Q: What chemical problem does this site on a bacterial ferredoxin pose?

A: Its helices and loops mix acidic side chains with exposed backbone and small nonpolar patches. A binder has to make up for the water it strips from those polar groups. Every effect on binding described here comes from structure prediction, not from experiment.

Q: The target is MAKYKVELIKEDCTACETCTEDCPDHFEMGDDGLSHIKDSTNSGGNDVLEVDDIGCIQDAAENCPVNCIHLYEGDVEPQII

The starting antibody Fv is VH: QVQLQQSRAELARPGASVKMSCKASGYILTGYAIQWVKQRPGQALEWIGYIRIGDGSTKNNQKFKDKATLTADKSSSTAYMQLSSLTSDDSAVYYCARKRQTHAYWGQGTTLTVSS VL: DIVLTQSPAILSVTPGDSVSLSCRASQSSLLQYHWYQQRSHESPRLLITYLSQLASGIPSRFSGNGSGTDFTLNINSVETEDFGMYFCQQRLDGIYTFGGGTKLEIK

Co-folded model of the target and the binder:
Amino acid sequence: MAKYKVELIKEDCTACETCTEDCPDHFEMGDDGLSHIKDSTNSGGNDVLEVDDIGCIQDAAENCPVNCIHLYEGDVEPQII
Amino acid sequence: QVQLQQSRAELARPGASVKMSCKASGYILTGYAIQWVKQRPGQALEWIGYIRIGDGSTKNNQKFKDKATLTADKSSSTAYMQLSSLTSDDSAVYYCARKRQTHAYWGQGTTLTVSS
Amino acid sequence: DIVLTQSPAILSVTPGDSVSLSCRASQSSLLQYHWYQQRSHESPRLLITYLSQLASGIPSRFSGNGSGTDFTLNINSVETEDFGMYFCQQRLDGIYTFGGGTKLEIK
Repeated sequence: MAKYKVELIKEDCTACETCTEDCPDHFEMGDDGLSHIKDSTNSGGNDVLEVDDIGCIQDAAENCPVNCIHLYEGDVEPQII
Repeated sequence: QVQLQQSRAELARPGASVKMSCKASGYILTGYAIQWVKQRPGQALEWIGYIRIGDGSTKNNQKFKDKATLTADKSSSTAYMQLSSLTSDDSAVYYCARKRQTHAYWGQGTTLTVSS
Repeated sequence: DIVLTQSPAILSVTPGDSVSLSCRASQSSLLQYHWYQQRSHESPRLLITYLSQLASGIPSRFSGNGSGTDFTLNINSVETEDFGMYFCQQRLDGIYTFGGGTKLEIK
């Protein structure tokens, strides 16, 4: 069971590229011109990734101008970012 | 109730080095970045760089690349800044800060006085 | 190098006046424009972030706007606690830069 879940809310995303600057290990600009989580699955139109090591993801989430990157501890815990 | 507590004021001689600290409390996650900012008396804020606590990665203002070294201790949620080869131009208040979207947290500042 | 130019350097006003402070960046950035206030002998505090978003705990008499490389902080009906220094900040390519500041002082 992964320690953290990351969700990118695609409909809220802008093309500002802040997340790819802060966390290129996990974020890239997709063909649609929006941010995308690498190696993610689609869930309801959002990118979802489960990880054991938060790494740079928290920094990307906290620097997001539109708060489109959400971070959860565990698989069903309340949103922590 | 995020708090950033900075180390006490420093007095140093030219040519020496000092290491100051910024301890974060009120968070359980360590993947955030701590910004460092310099302000000489009566002057503007100057961005020095940041360090991400969780992995130690840094981004530095090129002006300070040979002056400031940023490190961190993940287990204590403490960021450090070492200033080397001190001159009187290094006399300033140094702040640590953290921004989370619409929230920002600033330490109280550490005053460094470099005098011969 | 990125330069942020703030104007005016000093703005003298009477409480109750409405004012605008300007910041011009040498290069544009998407939404990465921020405003900080610093009262005498205090740490800076965030007023406006991401161009126009009000920071937590900041009264609504503060607002921000702008486009391209020109950005403005507005203060409606200045109060006595608003006197002090104001700094704009930009992030571009992971680098943060502050402007030189505007001093808001009582006339």

How are residues named?

A: H: marks the heavy chain and L: the light, each numbered sequentially; target residues have no prefix. Each mutant is compared with the working design, the best so far, initially this Fv.

Q: What happens with H:Y32N and H:D55G?

A: Predicted affinity is much lower. H:Y32 in CDR-H1 grazes Q58 and E62, and H:D55 in CDR-H2 grazes C56. The mutant cannot be placed reliably, and such faint contacts do not explain why.

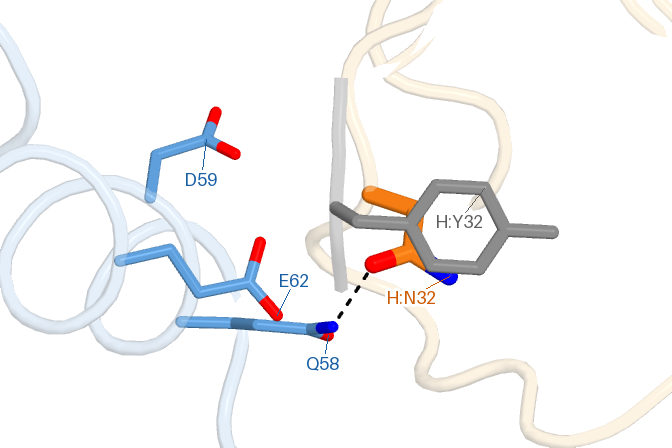
H:Y32N near Q58, D59 and E62, with old side chains gray, new ones orange and target residues blue. Here and below, any dashes link polar atoms that lie close in one sampled model; the text follows the consensus of the predictions, so the two can differ.

Q: And H:Y32F with H:Q101R?

A: This mutant is a better predicted binder and becomes the working design. H:F32 remains peripheral. In CDR-H3, H:R101 keeps the glutamine's hydrogen bonds to N67 and the E62 backbone, adds one to the A61 backbone and reaches I81. H:A33 also gains a backbone hydrogen bond to D59. Arginine's reach may help, though neither substitution is tested alone.

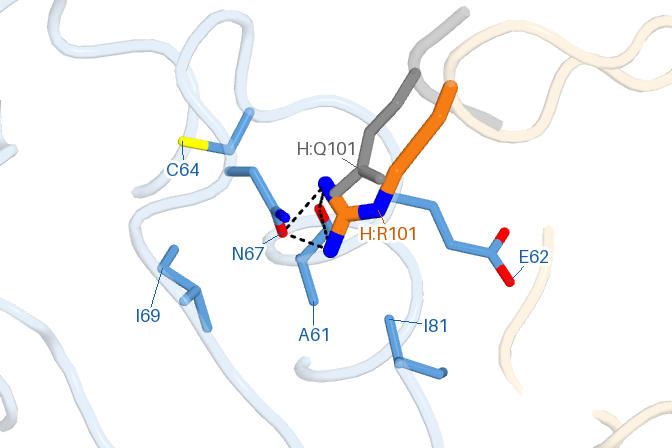
H:Q101R among A61, E62, N67 and I81.

Q: What about H:G54N and L:D93G?

A: The pair comes out ahead in the prediction, and both are carried forward. H:N54 hydrogen-bonds to the G55 backbone, where glycine made no lasting contact. In CDR-L3, L:G93 removes a negative charge beside E21. The new bond, relief from repulsion, or both could be responsible.

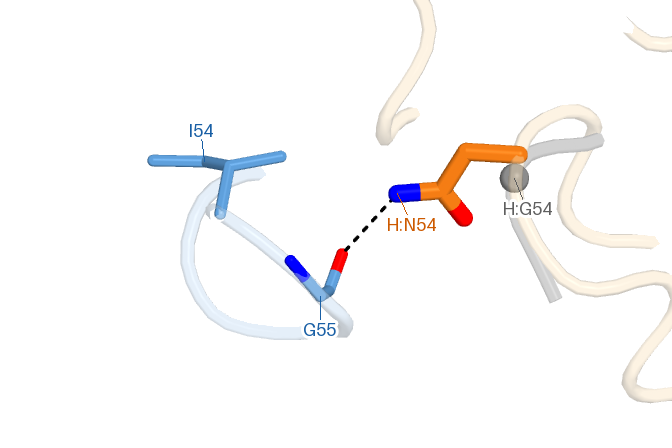
H:G54N beside I54 and G55.

Q: How do H:L29D and L:R91E fare?

A: The mutant is expected to be a far weaker binder. H:L29 rests against Y4 and Q58, while L:R91 forms salt bridges with E21 and D22. No dependable pose emerges, plausibly because one acid replaces a nonpolar contact and the other faces like charges.

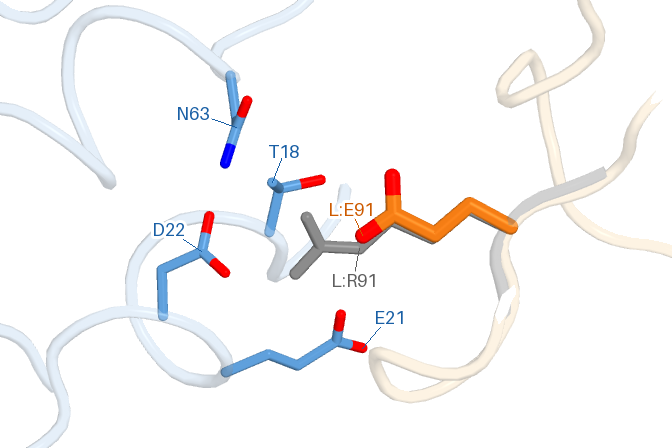
L:R91E laid onto the earlier design's pose, near E21 and D22.

Q: What do H:Y50L and L:R91Q do?

A: They lower predicted affinity. H:L50 loses the tyrosine's light touch on D22, and L:Q91 replaces the salt bridges with a hydrogen bond to D22. L:G93 gains a backbone hydrogen bond to E21, but H:R52 loses its bond to the D22 backbone and L:L30 leaves T14. A neutral amide seems an incomplete replacement for arginine here.

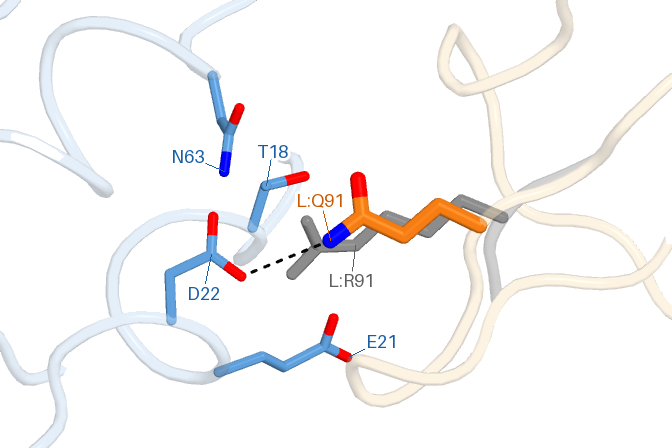
L:R91Q near T18, E21 and D22.

Q: And H:G31E with L:Y96W?

A: This mutant falls far behind in the prediction, with no trustworthy pose. H:G31 hydrogen-bonds through its backbone to Q58 and the D59 backbone, a close approach that glutamate may obstruct. L:Y96 only brushes N63, but tryptophan's bulk could also matter.

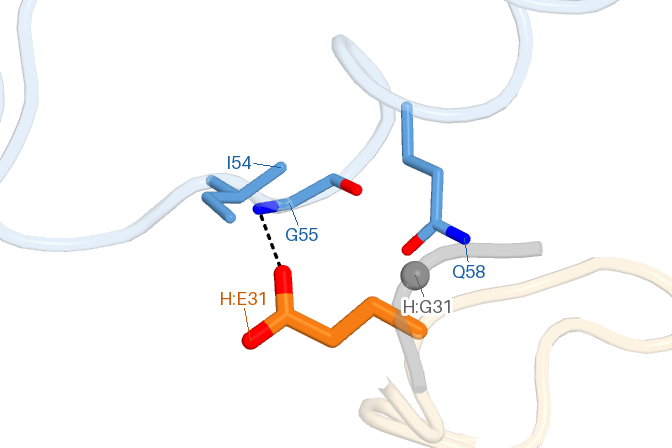
H:G31E near I54, G55 and Q58.

Q: What comes of H:T30S and H:A33P?

A: A much poorer predicted binder, whose placement is uncertain. H:T30 just meets Q58, and H:A33 just meets D59. Proline lacks a backbone NH and restricts the chain, so it may distort CDR-H1 near the bonds made by H:G31.

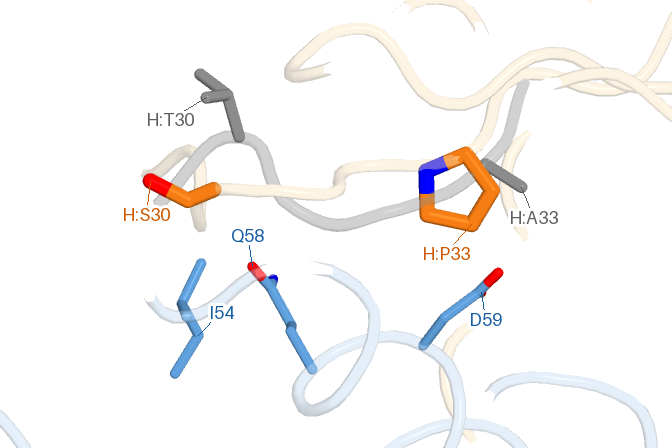
H:T30S and H:A33P laid onto the earlier design's pose, near I54, Q58 and D59.

Q: How about H:L29F and H:R98H?

A: Predicted affinity drops sharply. Neither new residue keeps hold of the target, so the leucine's contacts with Y4 and Q58 and the arginine's salt bridge to E62 disappear. H:F32 and L:Y50 gain some packing, but H:G31, H:R52 and H:R101 each lose a polar contact, and H:D55 approaches the like-charged D25. The interface appears to shift, perhaps because the ring fits poorly or the shorter, mostly neutral histidine cannot anchor E62.

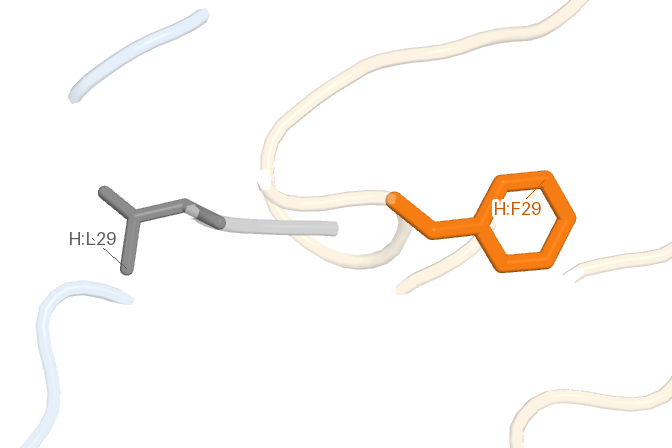
H:L29F, with the old binder laid onto the new pose and no target residue close enough to draw.

Q: What about H:N54Y with L:R91Y?

A: The mutant is expected to bind much more weakly and has no reliable pose. The tyrosines replace an amide bonded to the G55 backbone and the charged partner of E21 and D22. Losing that charge is a plausible cause, as with the other L:R91 substitutions, though added bulk may contribute.

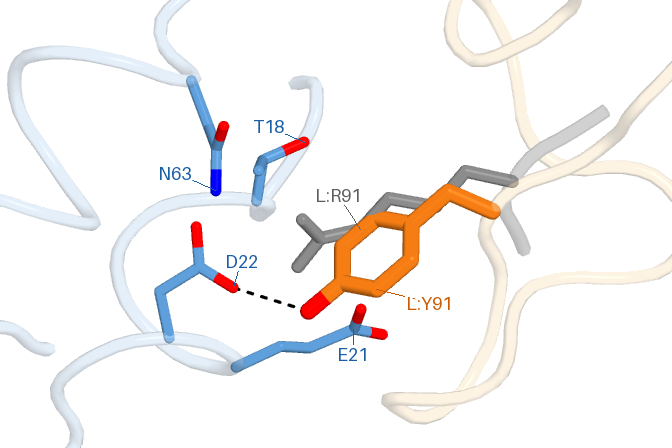
L:R91Y near T18, E21 and D22.

Q: And H:R52K with L:G94M?

A: These come out far behind in the prediction. H:K52 keeps the D59 salt bridge and the hydrogen bond to the D22 backbone, but loses arginine's packing against C56 and D59. L:M94 leans on E21 instead of making glycine's backbone hydrogen bond, and L:L30 leaves T14. Preserving charge is apparently not enough in this pair.

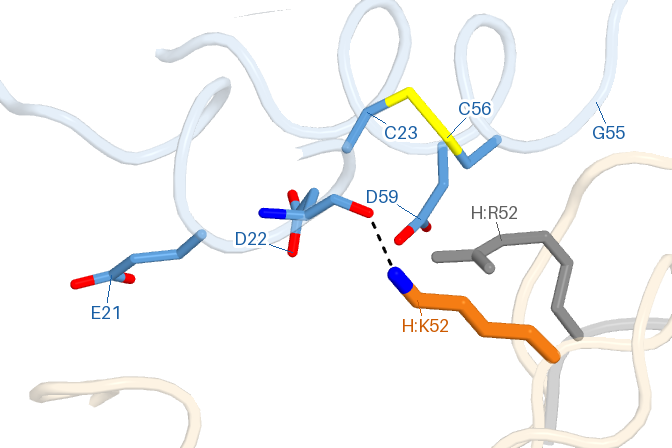
H:R52K among D22, C56 and D59.

Q: How do H:R52N and L:Q53Y turn out?

A: Predicted affinity is far lower, and the mutant's position is unresolved. Asparagine is probably too short to span D22, C56 and D59 as H:R52 does, and it cannot form a salt bridge. In CDR-L2, tyrosine replaces the amide that hydrogen-bonds to the P65 backbone. Either loss could matter.

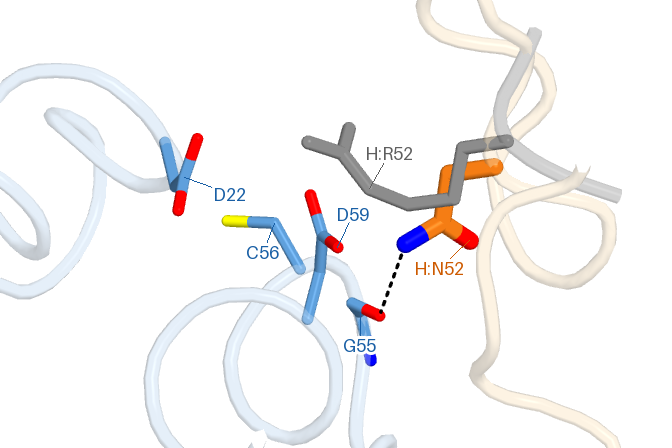
H:R52N near D22, C56 and D59.

Q: What happens with H:F32Y and H:A33E?

A: The result is a much poorer predicted binder. H:F32 lies against Q58 in the working design, whereas tyrosine drifts off the target. H:E33 presses on D59, which alanine only skimmed, placing negative charge near both D59 and D22. H:R98 gains a salt bridge to D59, but H:N54 loses its bond to G55. Repulsion is a likely contributor.

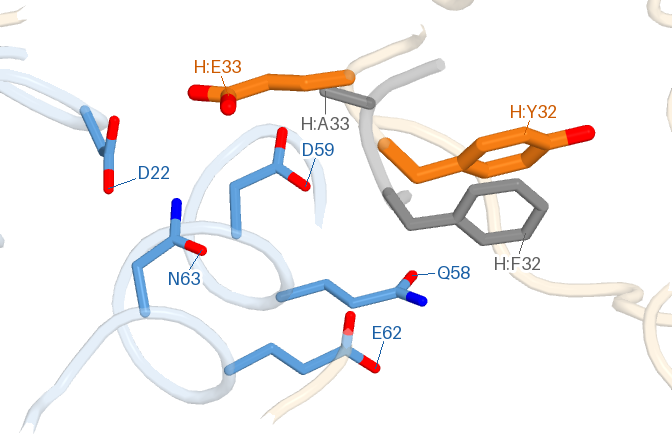
H:A33E and H:F32Y near D22, Q58 and D59.

Q: And H:A104G with L:Y50F?

A: This mutant is expected to be a stronger binder and takes over as the working design. Neither H:A104 nor H:G104 makes lasting contact, so any effect there is presumably indirect. L:Y50 hydrogen-bonds to the N63 backbone and touches P65; L:F50 gives up that bond and lies across N63, C64 and P65. Broader packing may outweigh the hydroxyl.

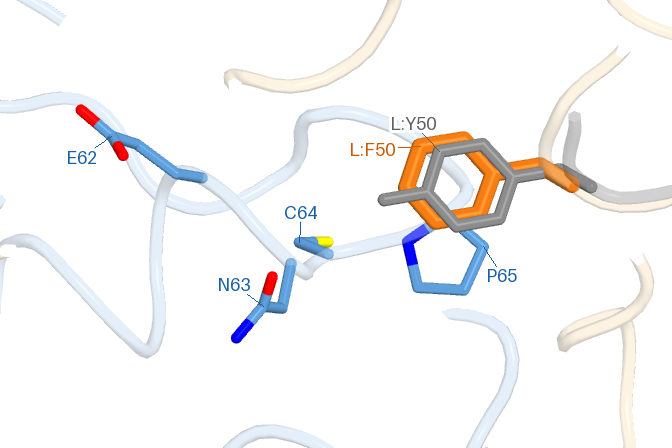
L:Y50F against N63, C64 and P65.

Q: What do L:G94D and L:Y96K do?

A: They give a poorer predicted binder. L:D94 loses the backbone hydrogen bond to E21 and brings an unwelcome like charge near D22, while L:K96 loses the tyrosine's faint contact with N63. A backbone hydrogen bond to D59 also appears at H:A33 as that of H:G31 disappears.

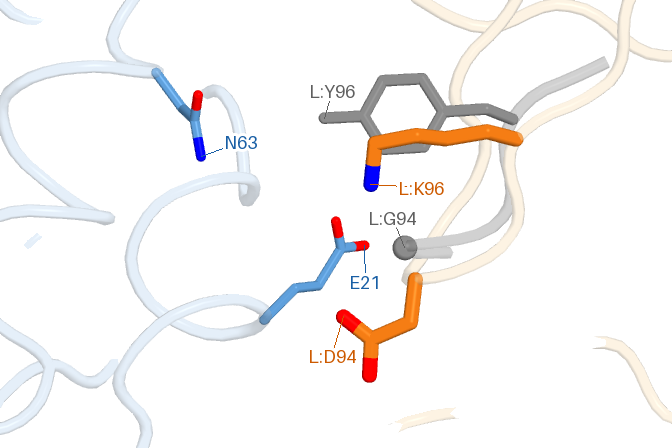
L:G94D and L:Y96K near E21 and N63.

Q: How about L:L31M and L:F50Y?

A: Predicted affinity is lower. L:M31 in CDR-L1 extends leucine's P65 contact to V66. L:Y50 hydrogen-bonds to the E62 and N63 backbones but keeps only P65 from phenylalanine's packing. This again suggests that the plain ring fits better, although methionine may share the cost.

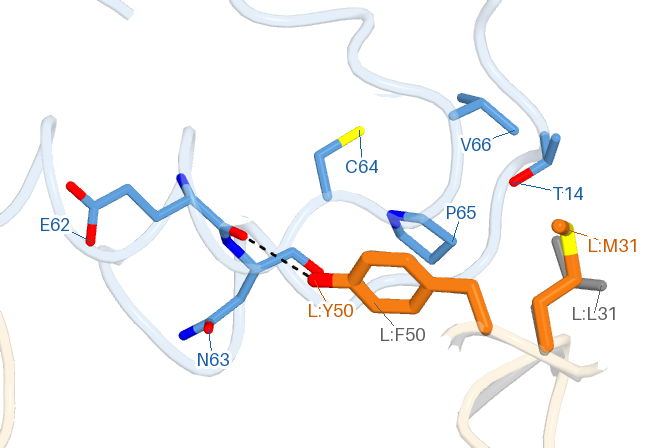
L:F50Y and L:L31M near E62, N63, P65 and V66.

Q: And H:A33E with L:G93K?

A: The pair comes out behind in the prediction. H:E33 presses on D59 and makes a backbone hydrogen bond to it, but again crowds the charges of D22 and D59. L:K93, like glycine, only skims E21, forming no salt bridge. H:G31 and H:R101 lose their backbone pairing with D59 and E62, and H:F32 its packing against Q58.

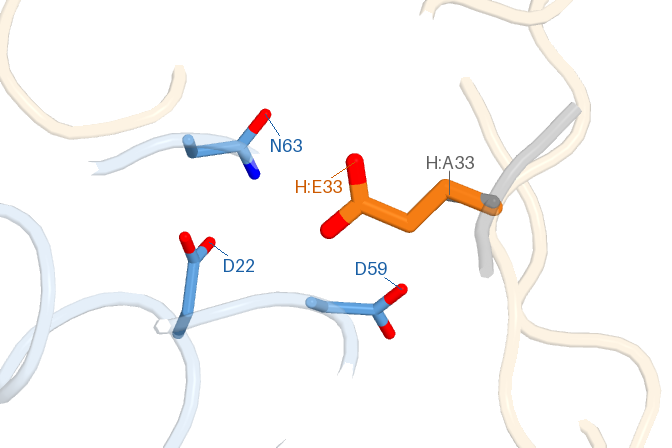
H:A33E near D22, D59 and N63.

Q: What comes of H:F32Y and H:K99W?

A: The mutant is expected to be a weaker binder. H:Y32 trades packing against Q58 for glancing contacts. H:K99 brushes E62 and N63, and tryptophan only N63. H:R100 gains a salt bridge to E62 and H:A33 a backbone hydrogen bond to D59, while H:G31 loses its own to D59. Looser packing or the lost positive charge may explain the decline.

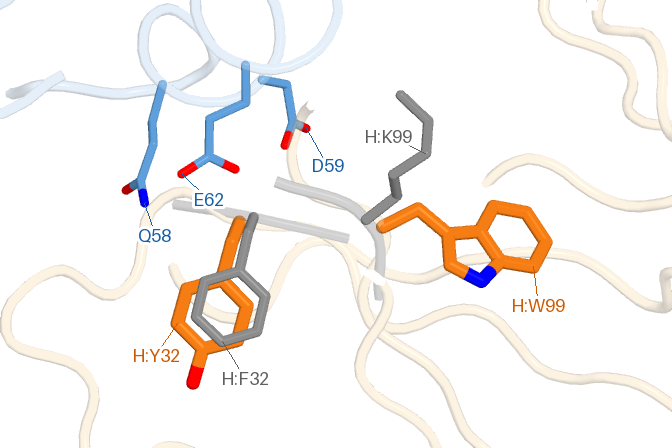
H:F32Y and H:K99W near Q58, D59 and E62.

Q: What about H:L29T and H:R100H?

A: Predicted affinity is much lower. H:T29 hydrogen-bonds to Q58 and touches I80 but leaves Y4. H:H100 stays against E62, as arginine does, and adds a hydrogen bond, while H:R101 gains one to the E62 backbone. However, H:G31 and H:R52 lose their bonds to the D59 and D22 backbones, and H:F32 its packing against Q58. The new bonds seem not to offset the disturbed fit.

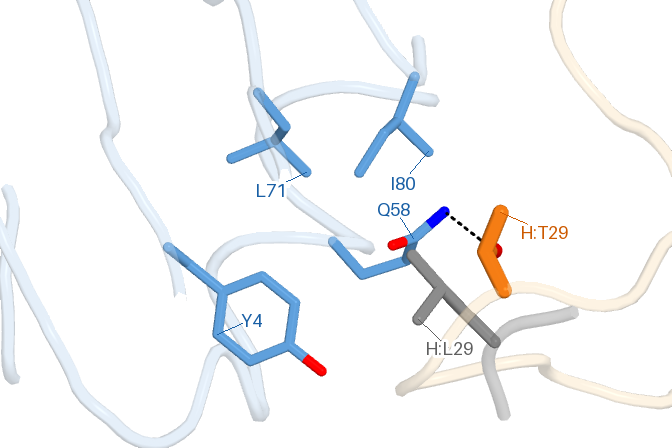
H:L29T among Y4, Q58, L71 and I80.

Q: Which design is best overall?

A: The one carrying H:Y32F, H:G54N, H:Q101R, H:A104G, L:Y50F and L:D93G. It is a far better predicted binder than the start, though its modelled interface is only moderately certain.

Its sequence is VH: QVQLQQSRAELARPGASVKMSCKASGYILTGFAIQWVKQRPGQALEWIGYIRINDGSTKNNQKFKDKATLTADKSSSTAYMQLSSLTSDDSAVYYCARKRRTHGYWGQGTTLTVSS VL: DIVLTQSPAILSVTPGDSVSLSCRASQSSLLQYHWYQQRSHESPRLLITFLSQLASGIPSRFSGNGSGTDFTLNINSVETEDFGMYFCQQRLGGIYTFGGGTKLEIK

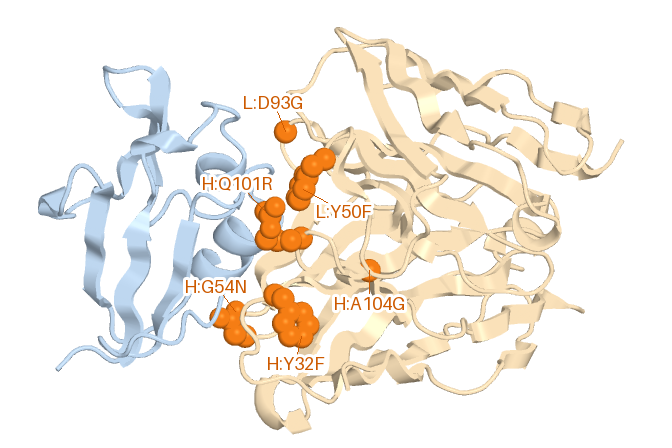
The final complex, with the target pale blue, the binder pale orange and side chains that differ from the start as orange spheres.

Q: What does this target want from a binder?

A: Substitutions come in pairs, so single-position lessons are inferences. The predictions favor arginines that reach the acids: L:R91 at E21 and D22, H:R52 at D59, and H:R98 at E62, with H:R100 and H:R101 alongside. They favor nonpolar side chains that fit closely: H:L29 against Y4 and Q58, H:F32 against Q58, and L:F50 and L:L31 around P65. Amides at H:N54 and L:Q53 suit exposed target backbone, and glycine suits H:G31 and L:G94, where the binder's own backbone makes the bonds.

The predictions disfavor acids near E21, D22 or D59, proline in place of H:A33, shorter replacements for the salt-bridging arginines, and extra hydrogen bonds gained at the expense of packing.